# Mutating a nanobody against a DUF1893 domain-containing protein

The target is a DUF1893 domain-containing protein from Bacillota.

Target sequence: MESLMKILKEEHLSCIVSQNNHIYKEKADGIRPILTLLDKGVLKDAQIADKVIGKAAAMMLVFGGIKEVHAGVISEPALHFLQAHHILVHYELLVPNIINRKKDGICPMETCVLHIDDMELAYHKLVHLLAQMTK

Starting nanobody, numbered sequentially along the chain: QVQLVESGGGLVQAGGSLRLSCAASGFNPNVGTVYWYRQAPGKEREWVAAIFRYSGRTEYADSVKGRFTISRDNAKNTVYLQMNSLKPEDTAVYYCYVDLLEGYWGQGTQVTVSA

Modelled complex:
């Protein structure tokens, strides 16, 4: 399959998923697109290309049964989590952490899951945090 | 489209048993927490039991511990509530609820326990 990353960049998507030759495209930033795909079961045995992957996204991808990940930018915690779960990972740029918009600290979603390894617990915390931030 | 449908309610004598089902569709059977709530006539809706669908971890309200068992069959996208040693105080409409990105309620099923 020629490059989900190429399509991601050309169409200015935040992520693109291929599951059983069905393509799912998302433009919204943040973790909501990943959680939506997870809830629908479209991550299972799928390939994803995504602009920016932190640990929060990585945990939800593994929880959803992702097979292969292509990242523009990936954080060290995200890479380590994916590798520990034997996910095939490709990336263009590795960074220590995903930084918030003000560049004065770690992204709130990353802080939420920083010390969590339990994917089910992470799911509940991320859904709750996202609900608070969108109100 | 997320949909929850309860079934298995009915009339039963005190001391009897019923098994409720919550059939789900439109979402991943391995995520989310499913809850059973109940509402008796003239009372507020109260929590009864919960199951975390991935781990299978369960929690119960004190009023039903030891008598009710919540379980799941993720292959069927269904959650069950086994209700044993039923009491007249268990009479209520029973609702299932799932807590995903958004929350979803079923329509409810009536349970009536006669003395």
């Amino acid at each position: 399959m020629e490059s989900l990353m190429k399509i991601l960049k050309e169409e200015h998507l935040s992520c693109i998923v291929s599951q059983n030759n069905h393509i799912y495209k998302e433009k919204a930033d943040g973790i909501r697109p990943i959680l939506t795909l997870l809830d629908k079961g479209v991550l299972k045995d799928a390939q994803i290309a995504d602009k920016v992957i932190g640990k929060a996204a990585a945990m939800m991808l593994v929880f959803g049964g992702i097979k292969e990940v292509h990242a523009g930018v990936i954080s060290e915690p995200a890479l380590h989590f994916l590798q520990a779960h034997h996910i095939l990972v490709h990336y263009e740029l590795l960074v220590p952490n995903i930084i918030n918009r003000k560049k004065d600290g770690i992204c709130p979603m990353e802080t939420c899951v920083l010390h969590i390894d339990d994917m089910e617990l992470a799911y509940h915390k991320l859904v709750h945090l996202l609900a608070q931030m969108t109100k | 489209q997320v949909q929850l449908v309860e079934s298995g309610g009915g009339l039963v004598q005190a001391g009897g048993s019923l098994r409720l089902s919550c059939a789900a569709s439109g979402f991943n059977p391995n995520v989310g927490t499913v809850y059973w709530y109940r509402q008796a006539p003239g009372k507020e809706r109260e929590w009864v039991a919960a199951i975390f669908r991935y781990s299978g971890r369960t929690e119960y309200a004190d009023s039903v511990k030891g008598r009710f068992t919540i379980s799941r069959d993720n292959a069927k996208n269904t959650v069950y509530l086994q209700m044993n040693s039923l009491k007249p105080e268990d009479t209520a409409v029973y609702y299932c609820y799932v807590d995903l990105l958004e929350g979803y309620w079923g329509q409810g099923t009536q349970v009536t326990v006669s003395a």

All structures and binding effects here are computed, not measured.

## F52D and L101E

What is the predicted binding consequence of F52D with L101E?

Result: Decline, a large one. The binder's F52 in CDR2 packs against the target's E120, while L101 in CDR3 rests on the target's L35 and T36 and hydrogen-bonds to D39 through its backbone. The candidate has no reliable docked position. Both mutations put negative charge near acidic target residues, so repulsion is plausible, though neither is tested alone.

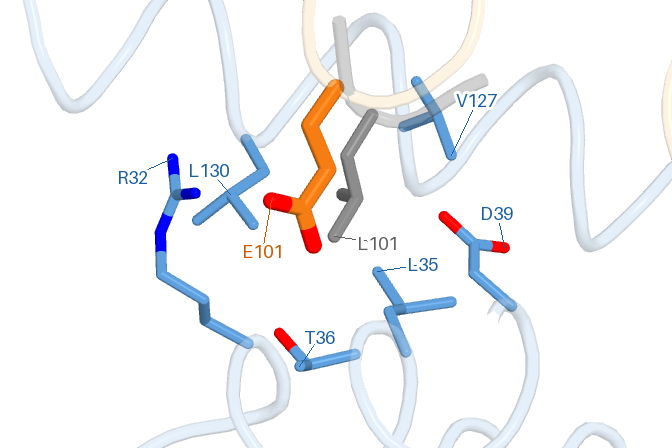
L101E laid onto the earlier pose near the target's L35, T36 and D39, with the old side chain gray, the new one orange and target residues blue. The close-ups each come from a single predicted structure, whose polar contacts are dashed; the text goes by what most predictions agree on, which may be fewer bonds.

## N28G and L100T

Do N28G and L100T hurt or help predicted binding?

Result: They hurt badly. The binder's N28 in CDR1 hydrogen-bonds to the backbones of the target's L38 and D39 and packs against D39 and G41. L100 in CDR3 also leans on D39. Glycine has no side chain and threonine offers less nonpolar surface, which may be why no convincing complex emerges.

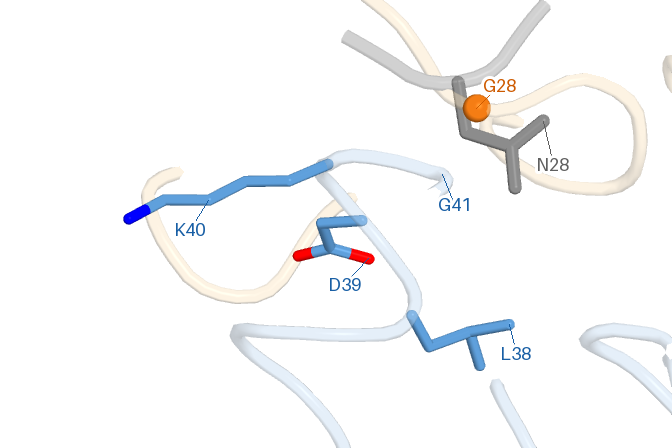
N28G beside the target's L38, D39, K40 and G41.

## R53L, Y54R and D99P

If we introduce R53L, Y54R and D99P, does predicted binding go down?

Result: Yes, it drops sharply, and the pose becomes uncertain. The binder's R53 and D99 only graze the target, but Y54 in CDR2 packs against the target's F63 and E120, with a backbone hydrogen bond to E120. Losing that ring could be costly, as could stiffening CDR3 with proline.

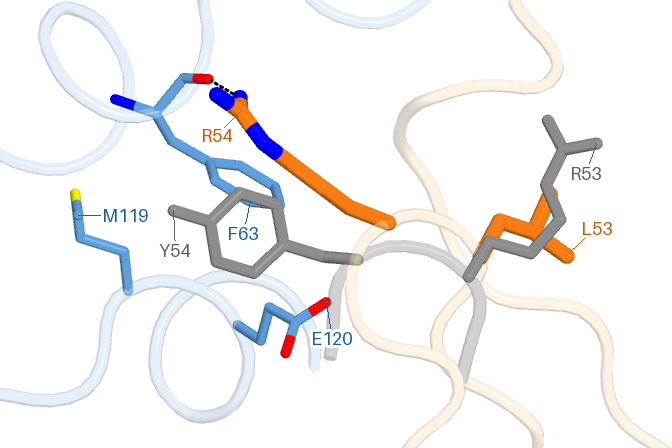
Y54R and R53L with the target's F63, M119 and E120.

## Y54D

What verdict describes the predicted effect of Y54D on binding?

Result: Decline, and a steep one. This mutation alone leaves the nanobody without a dependable pose. Aspartate probably cannot replace the ring against the target's F63, and it brings a like charge toward E120.

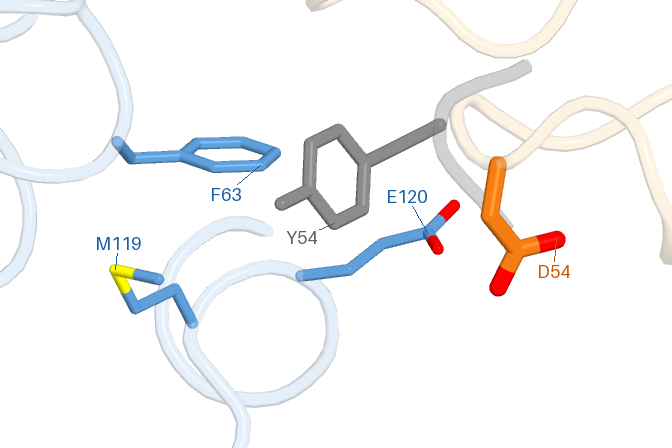
Y54D with the target's F63, M119 and E120.

## T33Y and R53H

Are T33Y and R53H expected to hurt binding or help it?

Result: They hurt greatly in the prediction, which settles on no clear pose. The binder's T33 in CDR1 has no consistent target contact, and R53 just brushes the target's E120, so lost contacts explain little. Tyrosine might be too bulky here.

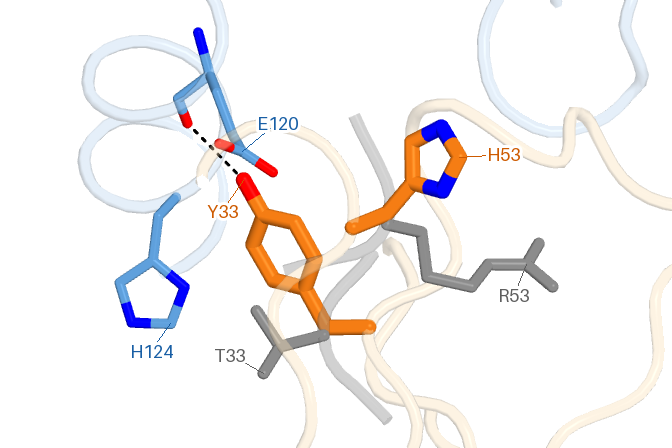
T33Y and R53H near the target's E120 and H124.

## F27H and L100I

With F27H and L100I, does computed binding fall?

Result: Yes, it falls a long way. The binder's F27 in CDR1 lightly touches the target's D39, and L100 packs against it. The candidate cannot be placed with confidence. A more polar ring or a shifted branch point might reshape these loops, but the contacts give no clear cause.

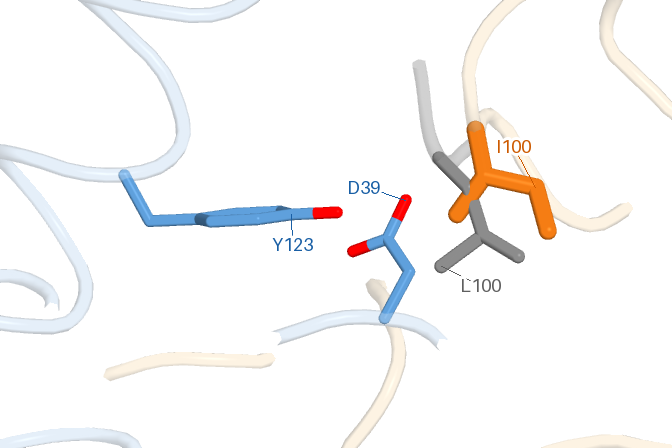
L100I laid onto the earlier pose beside the target's D39 and Y123.

## L101V

What does L101V do to predicted binding?

Result: Improvement. Leucine packs against the target's L35 and T36, whereas valine packs against L35 and R32, keeping the backbone hydrogen bond to D39. The shorter nonpolar side chain may sit more comfortably against this helix.

This becomes the working design. In it, the binder's V31 in CDR1 touches the target's Y123 as well as L38 and F63, and F52 reaches H124 as well as E120.

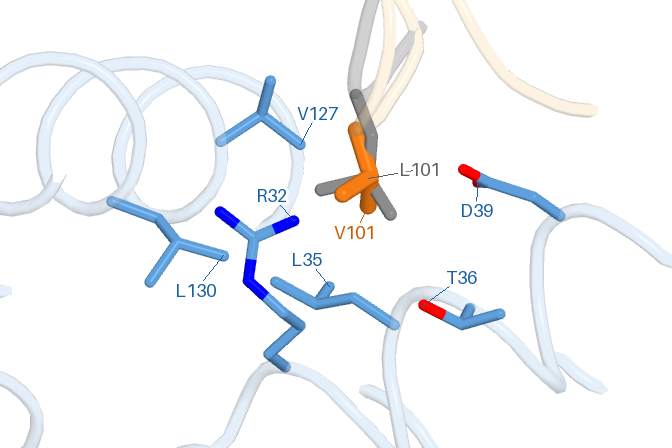
L101V among the target's R32, L35, T36 and D39.

## F27V, F52L and V101N

Do F27V, F52L and V101N help or hurt modelled binding?

Result: They hurt severely, leaving no trustworthy pose. The binder loses the ring that lies against the target's E120 and H124, and a polar amide replaces the valine against R32 and L35. Either could matter, as could shrinking the peripheral F27.

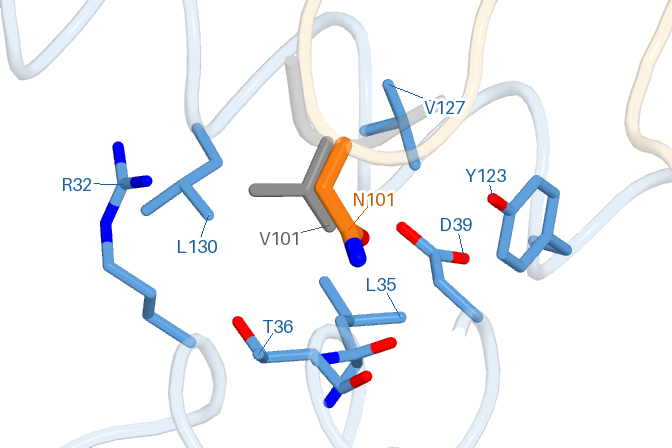
V101N laid onto the earlier pose near the target's R32, L35 and D39.

## V31T and V101I

Does predicted binding go down with V31T and V101I?

Result: Yes, it drops steeply, and the docking is unresolved. Threonine resembles valine in shape but brings a hydroxyl to the target's largely nonpolar L38, F63 and Y123. Isoleucine adds bulk beside R32 and L35. Both mutations look mild, and their effects cannot be separated.

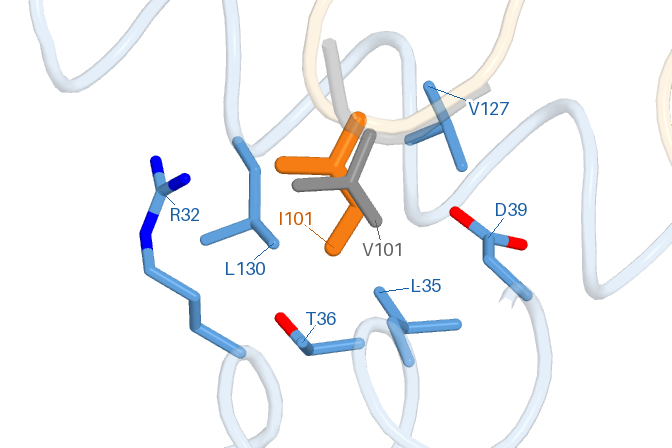
V101I among the target's R32, L35, T36 and D39.

## F52S

Which verdict sums up the predicted effect of F52S?

Result: Decline, by a wide margin. Serine gains a hydrogen bond to the target's E120 but gives up the ring's packing on E120 and H124. The binder's Y54 and S55 also lose their backbone hydrogen bonds to E120, and V101 leaves the target's R32. The ring seems to position CDR2 in a way the new bond cannot.

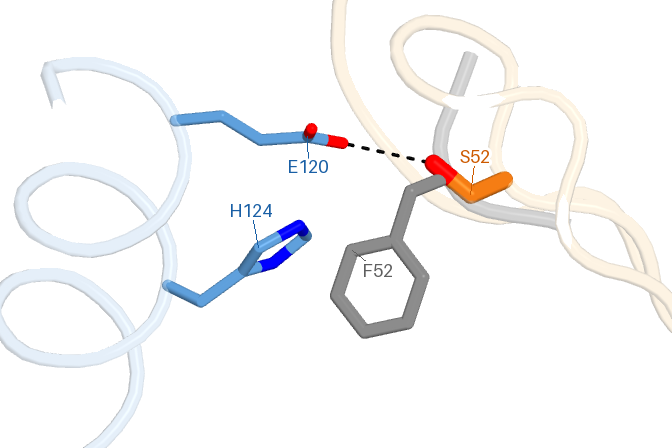
F52S beside the target's E120 and H124.

## R53Y and Y54N

Do R53Y and Y54N hurt or help computed binding?

Result: They hurt heavily, and no firm pose is found. Asparagine removes the binder's ring from the target's F63 and E120. A tyrosine at neighboring position 53, which hardly meets the target, does not appear to substitute for it.

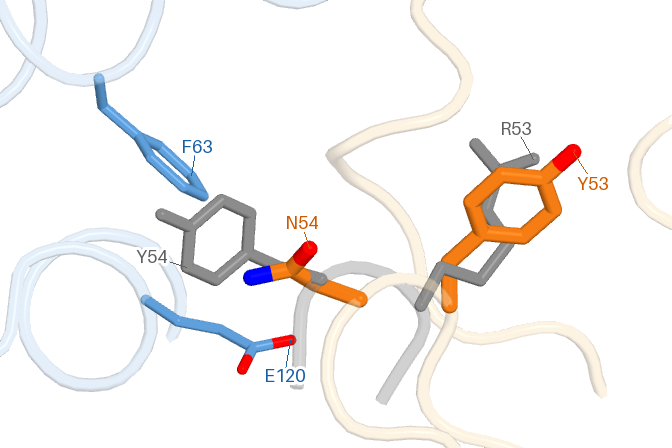
Y54N and R53Y near the target's F63 and E120.

## V31M, Y54H and S55N

If we make V31M, Y54H and S55N, does predicted binding drop?

Result: Yes, dramatically, with no credible placement. The binder's V31 and Y54 both pack on the target's F63, and S55 hydrogen-bonds to E120 through backbone and side chain. A longer methionine, a smaller, more polar ring and an amide in place of a hydroxyl could each upset this arrangement.

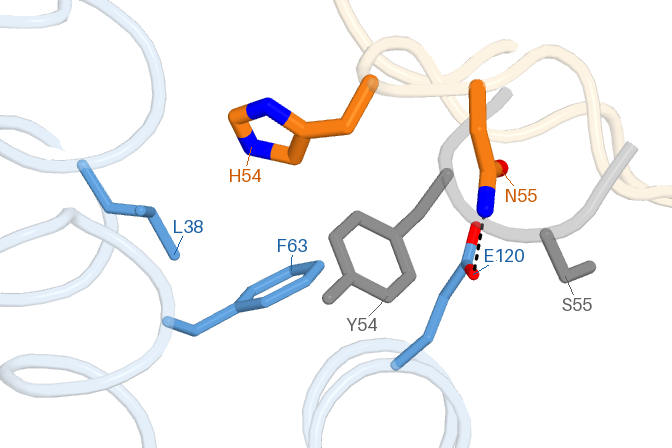
Y54H and S55N with the target's L38, F63 and E120.

## G32I, R53H and V101L

How do G32I, R53H and V101L affect predicted binding?

Result: Decline, a major one, with the pose left in doubt. Leucine at binder position 101 docks in the starting design, so it is unlikely to be the whole cause. The binder's G32 in CDR1 skims the target's Y123, and isoleucine might crowd that spot or restrict the loop. R53H could also contribute.

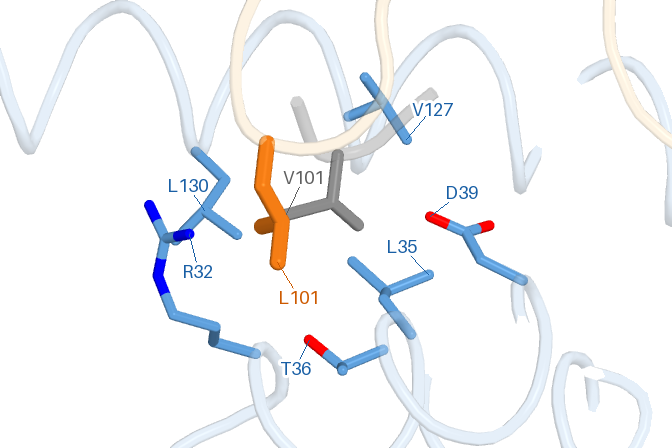
V101L laid onto the earlier pose near the target's R32, L35 and D39.

## T33I, F52Y and D99K

Do T33I, F52Y and D99K hurt or help in the binding prediction?

Result: They help. The binder's I33 packs on the target's H124, which threonine only grazes. Y52 keeps a ring against E120 but no longer packs on H124, and V101 loses the target's R32. K99 remains at the edge, near the target's Y123 and V127, though its positive charge may suit a site containing D39 and E120. No single mutation can take the credit, and all three enter the working design.

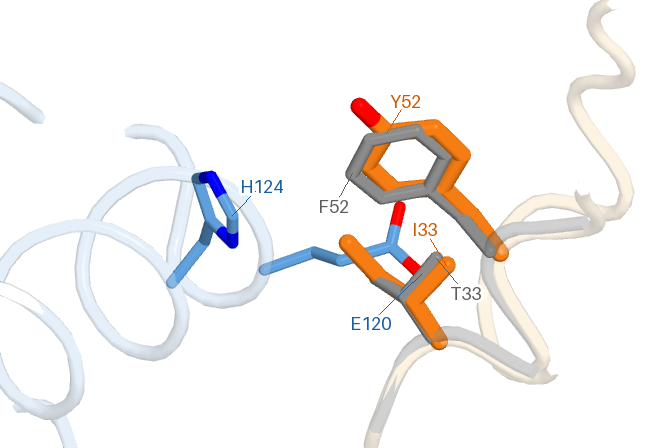
F52Y and T33I with the target's E120 and H124.

## I33A and R53L

Does modelled binding go down with I33A and R53L?

Result: No, it goes up. Alanine retreats to a light touch on the target's H124, and L53, like arginine, only brushes E120. The binder's Y52 leaves E120 and now rests on H124. These contacts do not explain the gain, though the loops may settle better.

Both mutations join the working design. R53L also appears in the earlier unfavorable combination with Y54R and D99P, so a losing candidate does not condemn each of its mutations.

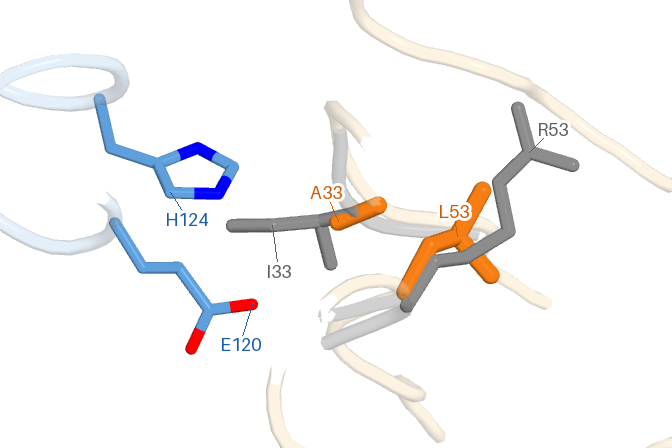
I33A and R53L near the target's E120 and H124.

## N28S

What, is the predicted binding consequence of N28S?

Result: Decline. Serine keeps the backbone-to-backbone hydrogen bond with the target's D39 but loses the bond to L38's backbone and the packing on D39 and G41. The binder's V31 also slips off the target's F63. Being polar is apparently not enough here, and asparagine's reach seems to matter.

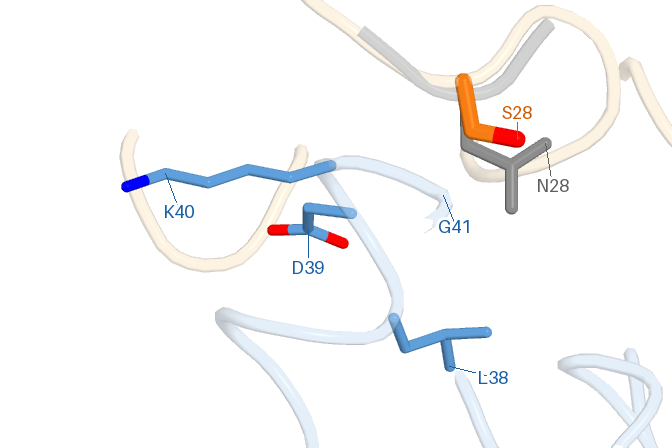
N28S beside the target's L38, D39, K40 and G41.

## Y52F

Does Y52F hurt or help predicted binding?

Result: Neither. Both rings pack against the target's H124, so the hydroxyl appears dispensable. Together with F52S, this suggests that the ring is what counts. The working design keeps Y52.

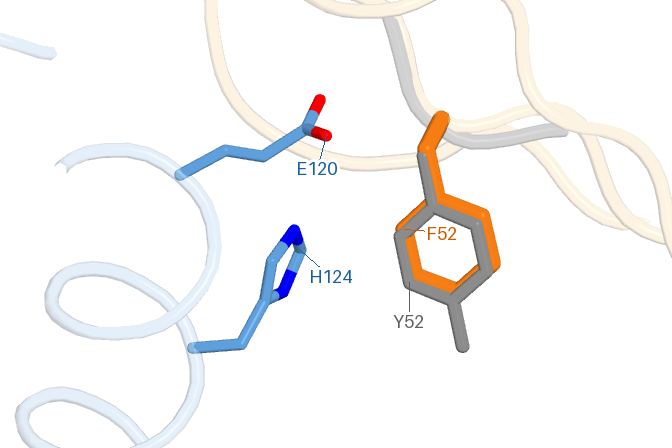
Y52F beside the target's E120 and H124.

## V31I, A33I and V101L

With V31I, A33I and V101L, does computed binding go down?

Result: Yes, it drops, even though each larger side chain touches more of the target. I31 adds the target's D39, I33 packs on H124, and L101 adds V127 and a backbone hydrogen bond to Y123. The binder's Y52 regains E120, but L100 loses D39. The added bulk may displace the loops, and extra contacts need not mean a better fit.

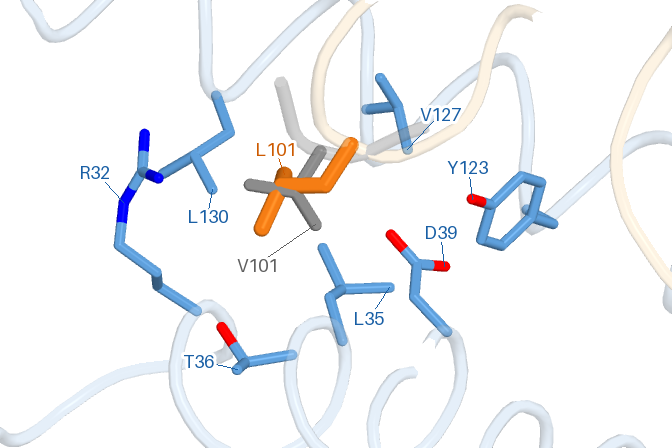
V101L among the target's L35, D39, Y123 and V127.

## What the predictions favor against this target

The best design overall carries T33A, F52Y, R53L, D99K and L101V. It is predicted to bind far better than the start, with a confidently modelled interface.

Final sequence: QVQLVESGGGLVQAGGSLRLSCAASGFNPNVGAVYWYRQAPGKEREWVAAIYLYSGRTEYADSVKGRFTISRDNAKNTVYLQMNSLKPEDTAVYYCYVKLVEGYWGQGTQVTVSA

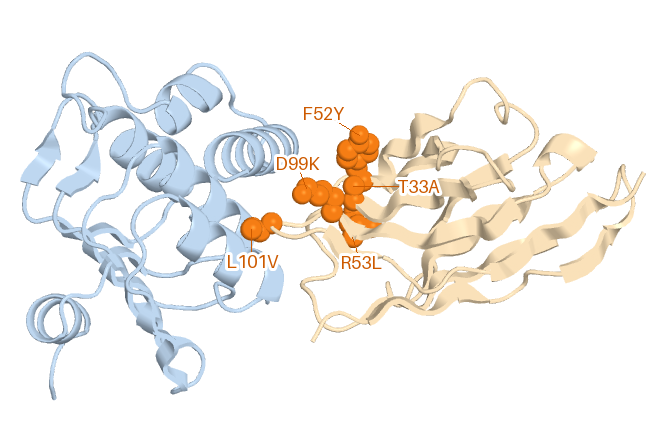
The whole final complex, with the target pale blue, the binder pale orange and side chains that differ from the start shown as orange spheres.

Around the target's L35, L38 and D39, the predictions favor asparagine at binder position 28, reaching the exposed backbone, and a compact valine at 101, packing on L35 while its backbone bonds to D39. The binder's L100 rests on D39, and its E102 forms a salt bridge with the target's R32, though neither is tested alone. The binder's V31 supplies a small nonpolar side chain against L38, F63 and Y123.

Around the target's F63, E120 and H124, they favor aromatic rings: tyrosine at binder position 54 and either tyrosine or phenylalanine at 52, with S55 hydrogen-bonding to E120. A33, L53 and K99 sit at the margins and are supported only in combination.

The predictions argue against replacing either ring with a small polar or acidic residue, and against shortening N28. With less certainty, they also disfavor adding acid near the target's D39 and enlarging binder positions 31, 33 and 101 together.